Scientist: How does a binder grip helices that mix greasy side chains with charged lysines and glutamates? That is the problem posed by this carboxymuconolactone decarboxylase-like domain-containing protein from Bacilli.

The target sequence is: MVKNPAFEEFKETFPESGVLFGELFNTVAGVALDEKTKQLVYLGILTTVRYAPAVRVHIHKALEAGATKEEIQEAMMLTIPAGGLCNFLAVFPDVKDELQR

The starting nanobody, our first reference, is: QVQLVETGGGLVQPGGSLRLSCTASGFPLSSKFMNWVRQAPGKGLEWLSGIQGFISSDYYVDSVKGRFTISRDNAKNTLYLQMNSLQPDDTAVYFCARWERVLYLIGSPRDYWGQGTQVTVSS

A model of the two together, with the target as the first chain:
């Protein structure tokens, strides 16, 4: 399982907050969107905030949900017009690495 | 309808291992925070471990860290608890649960539980 080391440390240091953050997803990550669509949307959000460790995790989640490499790249590229090229470029090496696996 | 079915319990000697399974129907496990909870004879419920599928994050109570591992198979919609180094005080009925908990001061508005599977650790 691909993990984000900073998030693992967060959970160790603040265990109650870690559990509450996980439980938040029960309300915000519902079932109206299928899993592939949710993962692609979330990847776009993570790109705009430059959070590469989570991008690596969620690329794998998107692939597991049946997303193609092309769909993942497009979802992340769509962030450029409104989110900016610099945010995309900050995570682009991580995207390339994970999609080559 | 939401249904959770635990299997894999049984009798094991101290130091032994078991893997519990929880097959879900009516919802994808990948979308929910799933939990393992146990109840020893005459005792209250003890939360052991949880996993949030969307972010692939796992959680453990300190007493089982390093001994128990939560995991899941999305294709089979099945949650697992690998239990190693079992001791007599791990004897309990083990439940999987889906909590739809918002931090209420009184109770949870919607929880789903399996029927439980007995684990007995005895020499």
């Amino acid at each position: 399982m691909v993990k984000n080391p900073a998030f693992e440390e967060f959970k160790e240091t603040f265990p109650e907050s870690g559990v509450l953050f996980g439980e938040l997803f029960n309300t915000v990550a519902g079932v109206a969107l299928d899993e592939k669509t949710k993962q692609l949307v979330y990847l776009g959000i993570l790109t705009t905030v430059r959070y590469a460790p989570a991008v690596r995790v969620h690329i794998h989640k998107a692939l597991e949900a049946g997303a193609t490499k092309e769909e993942i790249q497009e979802a992340m590229m769509l962030t450029i017009p409104a989110g900016g090229l610099c945010n995309f470029l900050a995570v682009f090496p991580d995207v390339k690495d994970e999609l080559q696996r | 309808q939401v249904q959770l079915v635990e299997t894999g319990g049984g009798l094991v000697q101290p130091g032994g291992s078991l893997r519990l399974s929880c097959t879900a129907s009516g919802f994808p496990l990948s979308s929910k925070f799933m939990n393992w909870v146990r109840q020893a004879p005459g005792k209250g419920l003890e939360w052991l471990s949880g996993i949030q599928g969307f972010i692939s994050s796992d959680y453990y109570v300190d007493s089982v860290k390093g001994r128990f591992t939560i995991s899941r198979d999305n294709a089979k919609n099945t949650l697992y608890l690998q239990m190693n180094s079992l001791q007599p005080d791990d004897t309990a009925v083990y439940f999987c649960a889906r909590w739809e908990r918002v931090l209420y001061l009184i109770g949870s508005p919607r929880d789903y539980w399996g029927q439980g599977t007995q684990v007995t650790v005895s020499s």

Colleague: Every structure and binding verdict here is computed from a model of the interface, not measured. Numbering is sequential along each chain, not by an antibody scheme.

Scientist: What do you predict for target engagement with I55L and S57H?

Colleague: Probably far weaker engagement. In the reference's CDR2, Ile55 rests against target Phe7, Phe21 and Phe25, while Ser57 hydrogen-bonds to target Lys11. Different branching or a bulkier ring might fit poorly, but the design has no reliable pose to check.

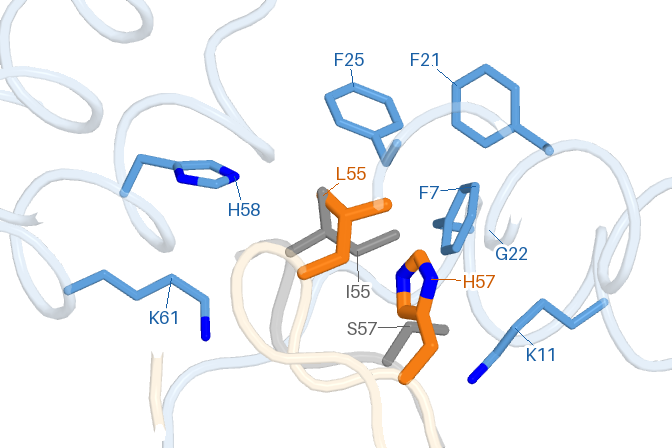
I55L and S57H, with old side chains gray, new ones orange and target residues blue, including Phe7, Lys11 and Phe25. Only one of the repeated predictions is pictured each time, with dashes for its possible hydrogen bonds; a bond that most other predictions lack is treated as absent in the text.

Scientist: How do you rate I55K with R101L?

Colleague: Very harmful, most likely. No convincing complex emerges. One swap brings charge to that aromatic patch, and the other removes CDR3's salt bridge to target Glu23. Either could be costly.

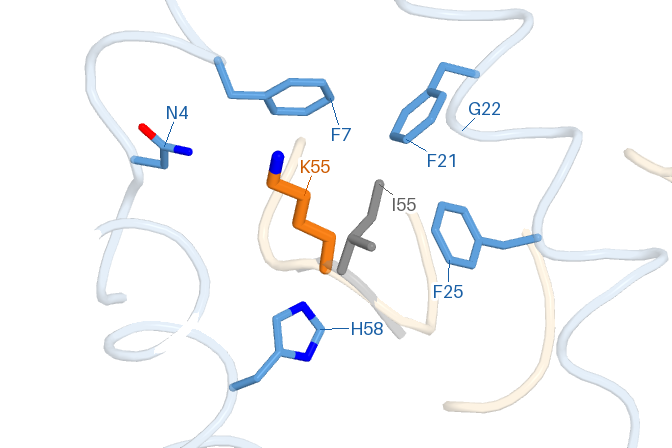
I55K laid onto the reference pose, near target Phe7, Phe21 and Phe25.

Scientist: Explain what S30N and V102N do to binding.

Colleague: They are predicted to impair it. Ser30 in CDR1 only grazes target Glu35, as Val102 in CDR3 does target Thr27. With the new placement uncertain, these faint contacts don't explain the loss.

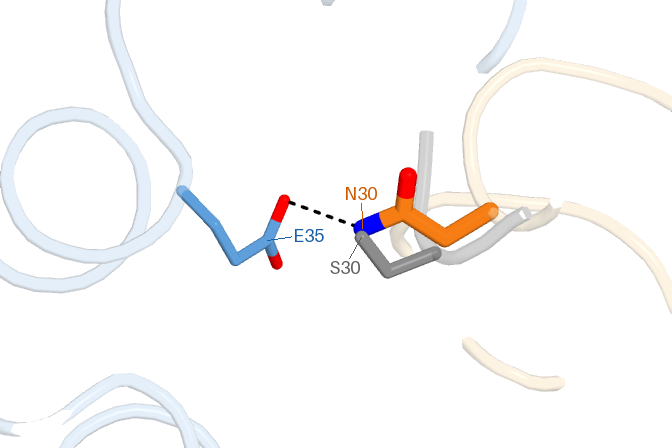
S30N beside target Glu35.

Scientist: Does S31Y weaken the interaction?

Colleague: Yes, it is expected to. Ser31 in CDR1 lightly brushes target residues including Ala29, Val31 and Lys38. Tyrosine may be too large there, though no dependable pose confirms it.

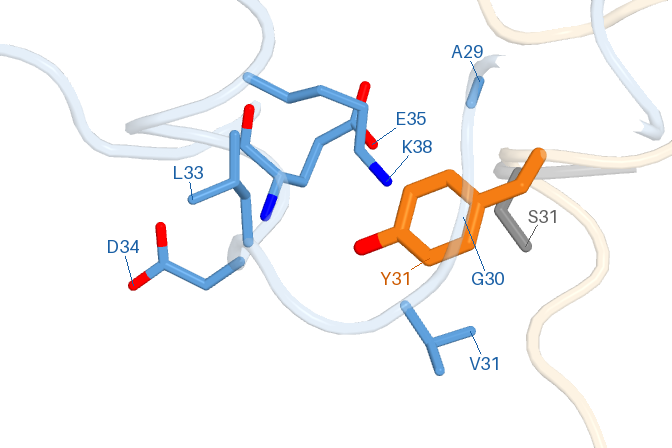
S31Y near target Ala29, Val31 and Lys38.

Scientist: Would the design with I55V and S57W improve on the reference?

Colleague: No, it is a large predicted setback, with no settled docking. Valine offers less surface to the target's phenylalanines, and tryptophan removes the hydroxyl that bonds to target Lys11. Their effects can't be separated.

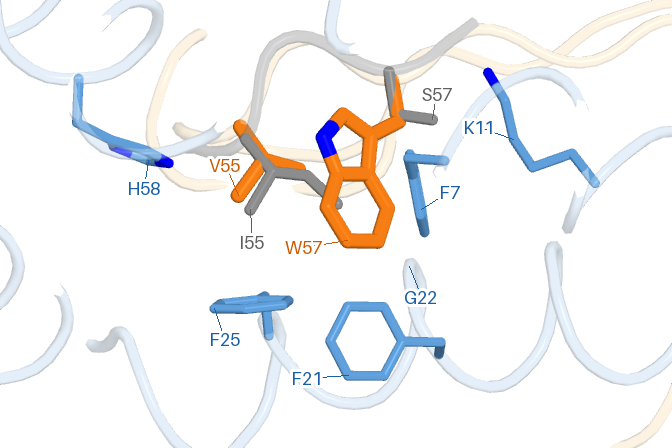
I55V and S57W on the reference pose, near target Phe7, Lys11 and Phe25.

Scientist: Predict the consequence of D58Y with Y59R.

Colleague: Probably much weaker engagement. In CDR2, Asp58 forms salt bridges with target Lys3 and Lys11, while Tyr59 lies against target Lys11, Gly18 and Val19. The new arrangement is unclear, but losing an acid and adding a base near lysines plausibly hurts.

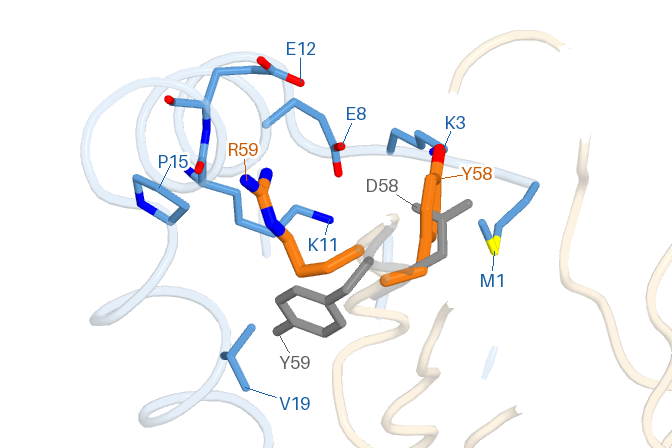
D58Y and Y59R on the reference pose, near target Lys3, Lys11 and Val19.

Scientist: Rate F54Y together with D58P.

Colleague: Most likely very harmful, and no trustworthy pose results. Phe54 in CDR2 nestles among target Phe25, Ala29, Lys38, Gln39, Tyr42 and His58. An added hydroxyl may crowd that pocket, while proline gives up binder Asp58's charge and could distort the loop.

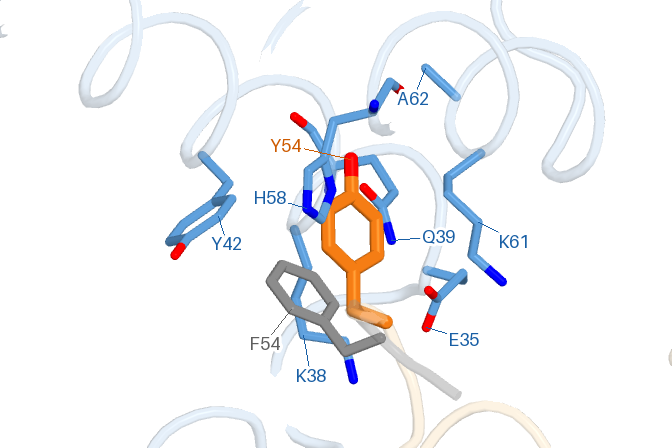
F54Y on the reference pose, near target Gln39, Tyr42 and His58.

Scientist: What does D58W do to binding?

Colleague: It severely impairs predicted binding, leaving the placement unresolved. This single swap suggests that Asp58's bridges to the target lysines outweigh repulsion from nearby target Glu8, although tryptophan's bulk could also contribute.

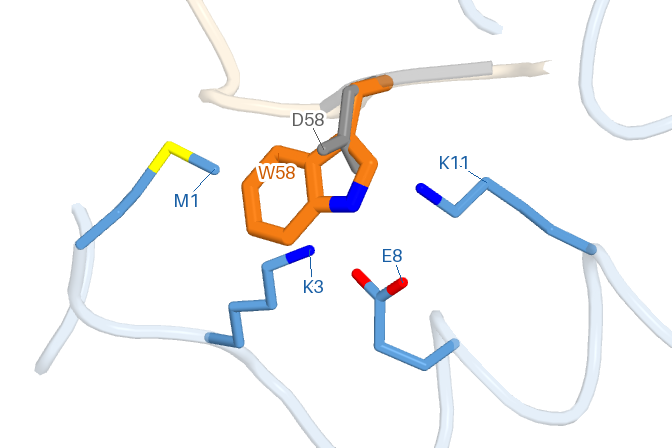
D58W on the reference pose, near target Lys3, Glu8 and Lys11.

Scientist: Do L29F and S56D weaken the interaction?

Colleague: No, the modelled interaction tightens greatly, and this becomes the reference. Position 29 in CDR1 has no steady target contact either way. In CDR2, Asp56 still touches target Lys61, though here it lacks serine's hydrogen bond to it and contact with target Met1.

Elsewhere, binder Ser31 gains a hydrogen bond to target Ala29's backbone, and binder Gln52 to target Asn26 and Gly22's backbone. Framework Arg72 no longer sits near the like-charged Lys61. Better charge balance or loop support might be responsible, but neither swap is isolated.

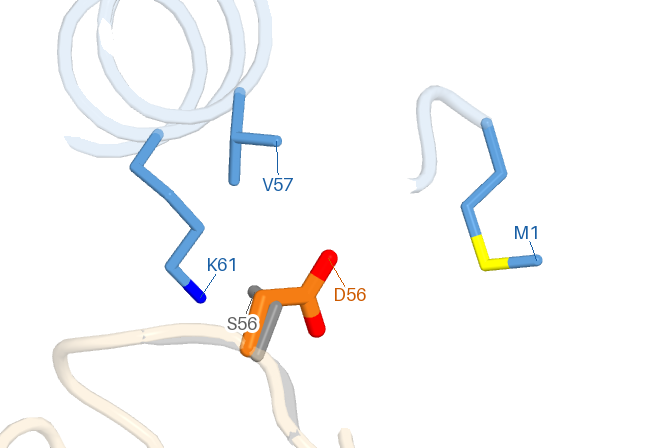
S56D near target Met1, Val57 and Lys61.

Scientist: Would adding S30K and F54E improve this reference?

Colleague: No, expect a major setback, with no credible pose. Glutamate puts charge where a ring fills the pocket, which plausibly outweighs any attraction between the new lysine and target Glu35.

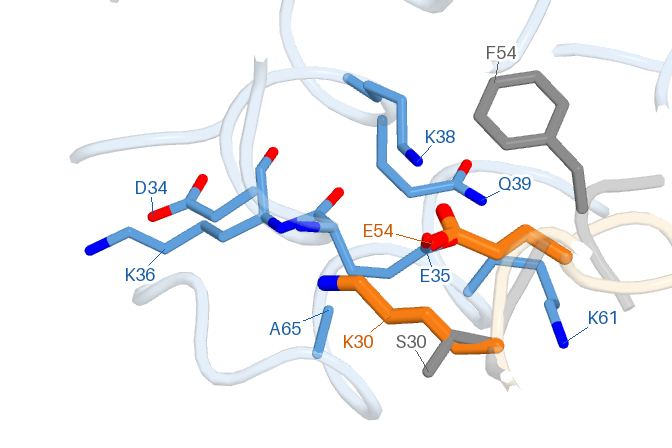
S30K and F54E on the reference pose, near target Glu35, Lys38 and Gln39.

Scientist: What is your prediction for W99L?

Colleague: Probably stronger engagement, so the swap is carried forward. Both side chains at this CDR3 position only skim target Asn26, and binder Gln52 loses its bond to target Gly22. The contacts don't account for the gain.

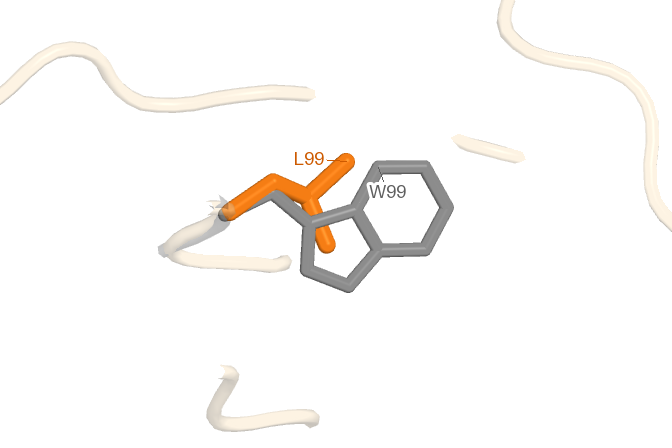
W99L, with no target residue close enough to be drawn.

Scientist: How do S30A and F33W rate?

Colleague: Beneficial, most likely, and both join the reference. Binder Ala30 leans on target Glu35, where serine hydrogen-bonds in the previous reference. Trp33 in CDR1 keeps phenylalanine's contacts with target Val19, Gly22 and Glu23, and its backbone bond to Asn26. Binder Ile55 loses touch with target Phe21. The broader ring may cover the helix better, but the credit belongs to the pair.

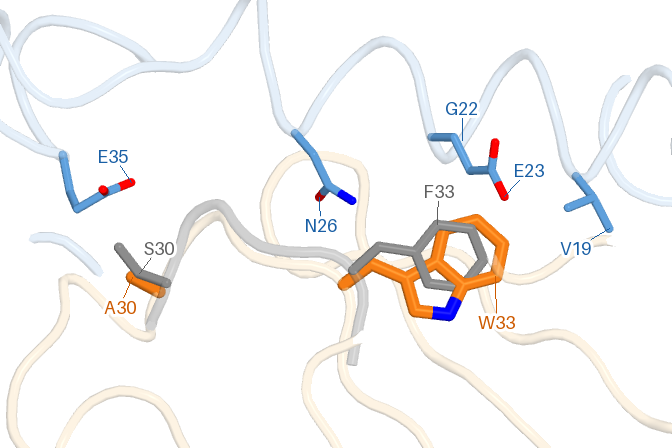
S30A and F33W near target Val19, Gly22, Glu23 and Glu35.

Scientist: Explain the effect of F54K with R101K.

Colleague: They sharply impair computed binding, and no clear docking remains. Binder Arg101 now hardly reaches target Glu23, and lysine keeps its charge, so I suspect mainly the loss of Phe54's ring from the pocket.

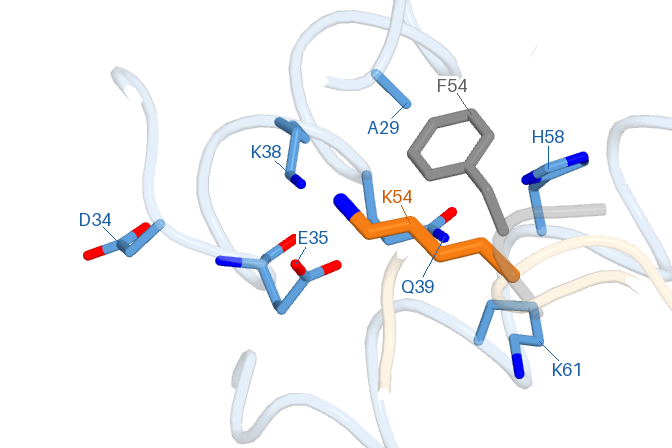
F54K on the reference pose, near target Lys38, Gln39 and His58.

Scientist: Does V102N alone weaken the interaction?

Colleague: Yes, in the prediction. Binder Val102 now sits against target Val19 and bonds through its backbone to target Glu23, whereas asparagine just rests on Glu23. Binder Leu103 and Tyr104 lose target Glu16, and binder Lys32 loses its bond to target Asn26's backbone. A nonpolar side chain may help seat CDR3.

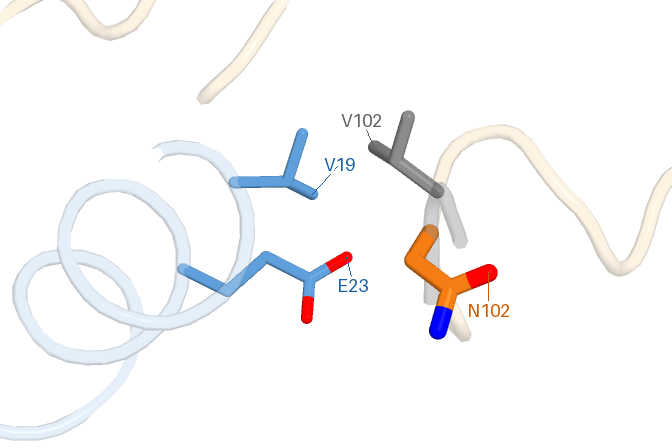
V102N beside target Val19 and Glu23.

Scientist: Would P28L with Y59I be an improvement?

Colleague: No, a predicted setback. Position 28 in CDR1 touches target Val31 either way. Binder Ile59 keeps tyrosine's packing partners but loses the hydrogen bond to target Gly18's backbone, and binder Ser57 loses its bond to target Lys11. Those losses may outweigh contacts gained elsewhere, though replacing proline could matter too.

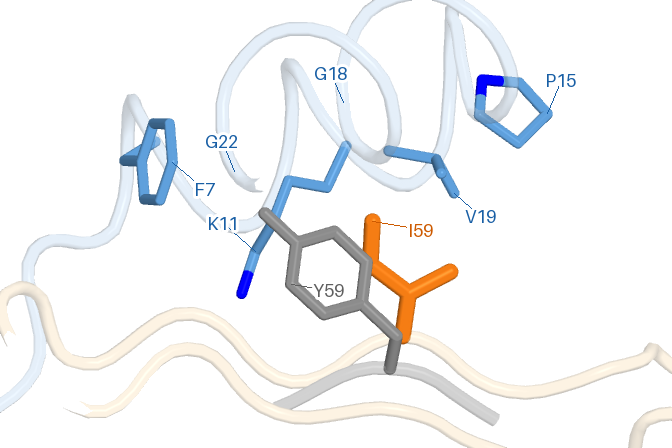
Y59I near target Lys11, Gly18 and Val19.

Scientist: Predict how F54L affects engagement.

Colleague: Probably weaker engagement. Leucine keeps target Phe25, Lys38 and the backbone bond to Gln39, but no longer packs against Ala29, Gln39, Tyr42 or His58. Greasiness alone seems insufficient without the ring's reach.

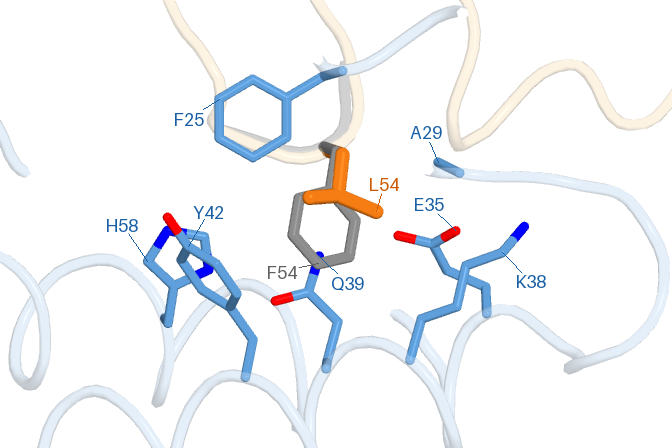
F54L near target Phe25, Lys38, Tyr42 and His58.

Scientist: Rate W33Q combined with Q52L.

Colleague: Very harmful, most likely. Binder Gln33 hydrogen-bonds to target Asn26 but gives up the ring's packing along the helix. In CDR2, Leu52 retains target Gly22 while losing Phe25 and the bond to Asn26. Both swaps could loosen the hold on this helix.

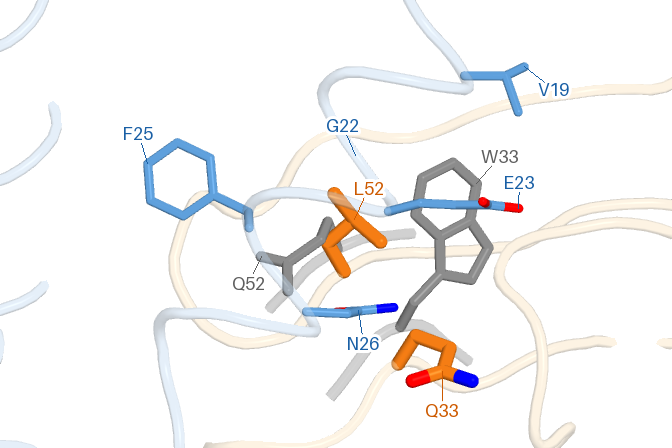
W33Q and Q52L near target Gly22, Phe25 and Asn26.

Scientist: What do Q52E and D58E do to binding?

Colleague: They are expected to impair it. Binder Glu52 keeps its packing but loses the bond to target Asn26, perhaps for lack of an amide donor. Binder Glu58 loses the salt bridges to target Lys3 and Lys11 despite its unchanged charge, suggesting that length matters too.

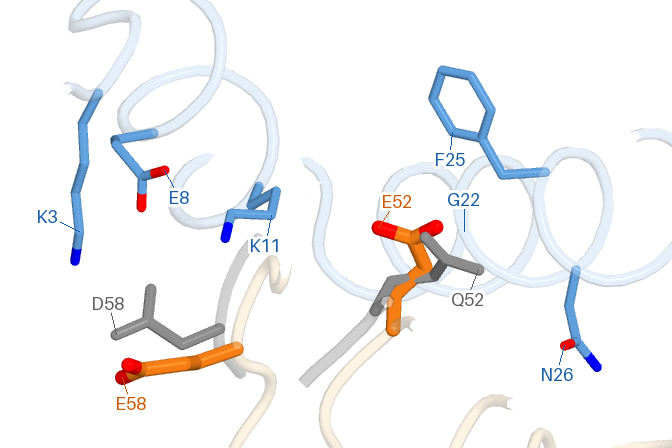
Q52E and D58E near target Lys3, Lys11 and Asn26.

Scientist: Does Q52L by itself weaken the interaction?

Colleague: Yes, the predicted loss is large. Leucine touches target Gly22, Phe25 and Asn26, but its side chain cannot hydrogen-bond to Asn26, and binder Lys32 loses its bond there too. Packing apparently cannot replace glutamine's amide.

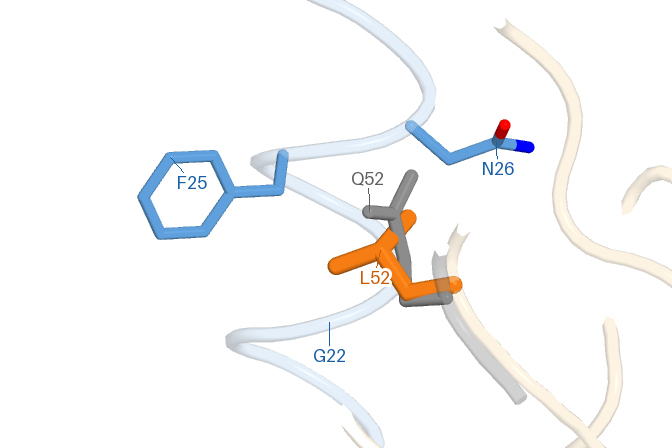
Q52L beside target Gly22, Phe25 and Asn26.

Scientist: Which design ranks highest overall?

Colleague: The one carrying L29F, S30A, F33W, S56D and W99L, with a confidently modelled interface and far better predicted binding than the start.

Its sequence is: QVQLVETGGGLVQPGGSLRLSCTASGFPFASKWMNWVRQAPGKGLEWLSGIQGFIDSDYYVDSVKGRFTISRDNAKNTLYLQMNSLQPDDTAVYFCARLERVLYLIGSPRDYWGQGTQVTVSS

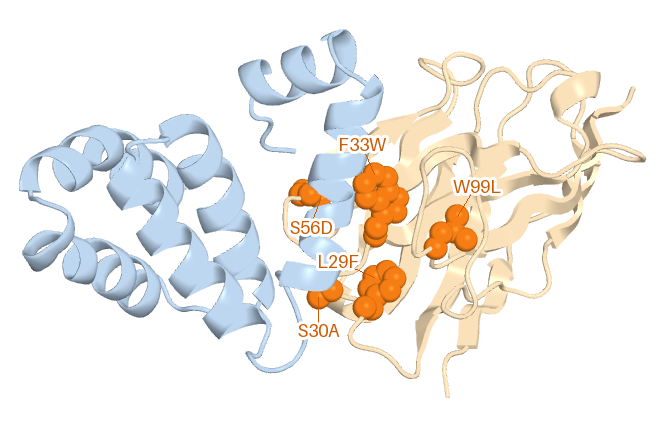
The final complex, with the target pale blue, the binder pale orange and side chains that differ from the start as orange spheres.

Scientist: So what does this target want from a binder?

Colleague: The predictions favor a CDR2 with Phe54 filling the pocket, Gln52 offering an amide to target Asn26, and a short acid, Asp58, meeting the target's lysines. In the other loops, they favor small Ser31 and nonpolar Val102, plus Leu99 for reasons the contacts leave open.

On evidence from paired swaps only, they also favor binder Ile55 against the aromatic patch, Ser57 and Tyr59 for hydrogen bonds, aromatic Trp33 together with Ala30, and Asp56 near target Lys61 together with binder Phe29. They argue against putting charge into the hydrophobic contacts, adding bulk at binder positions 31, 57 and 58, and trading a well-placed polar group for packing alone.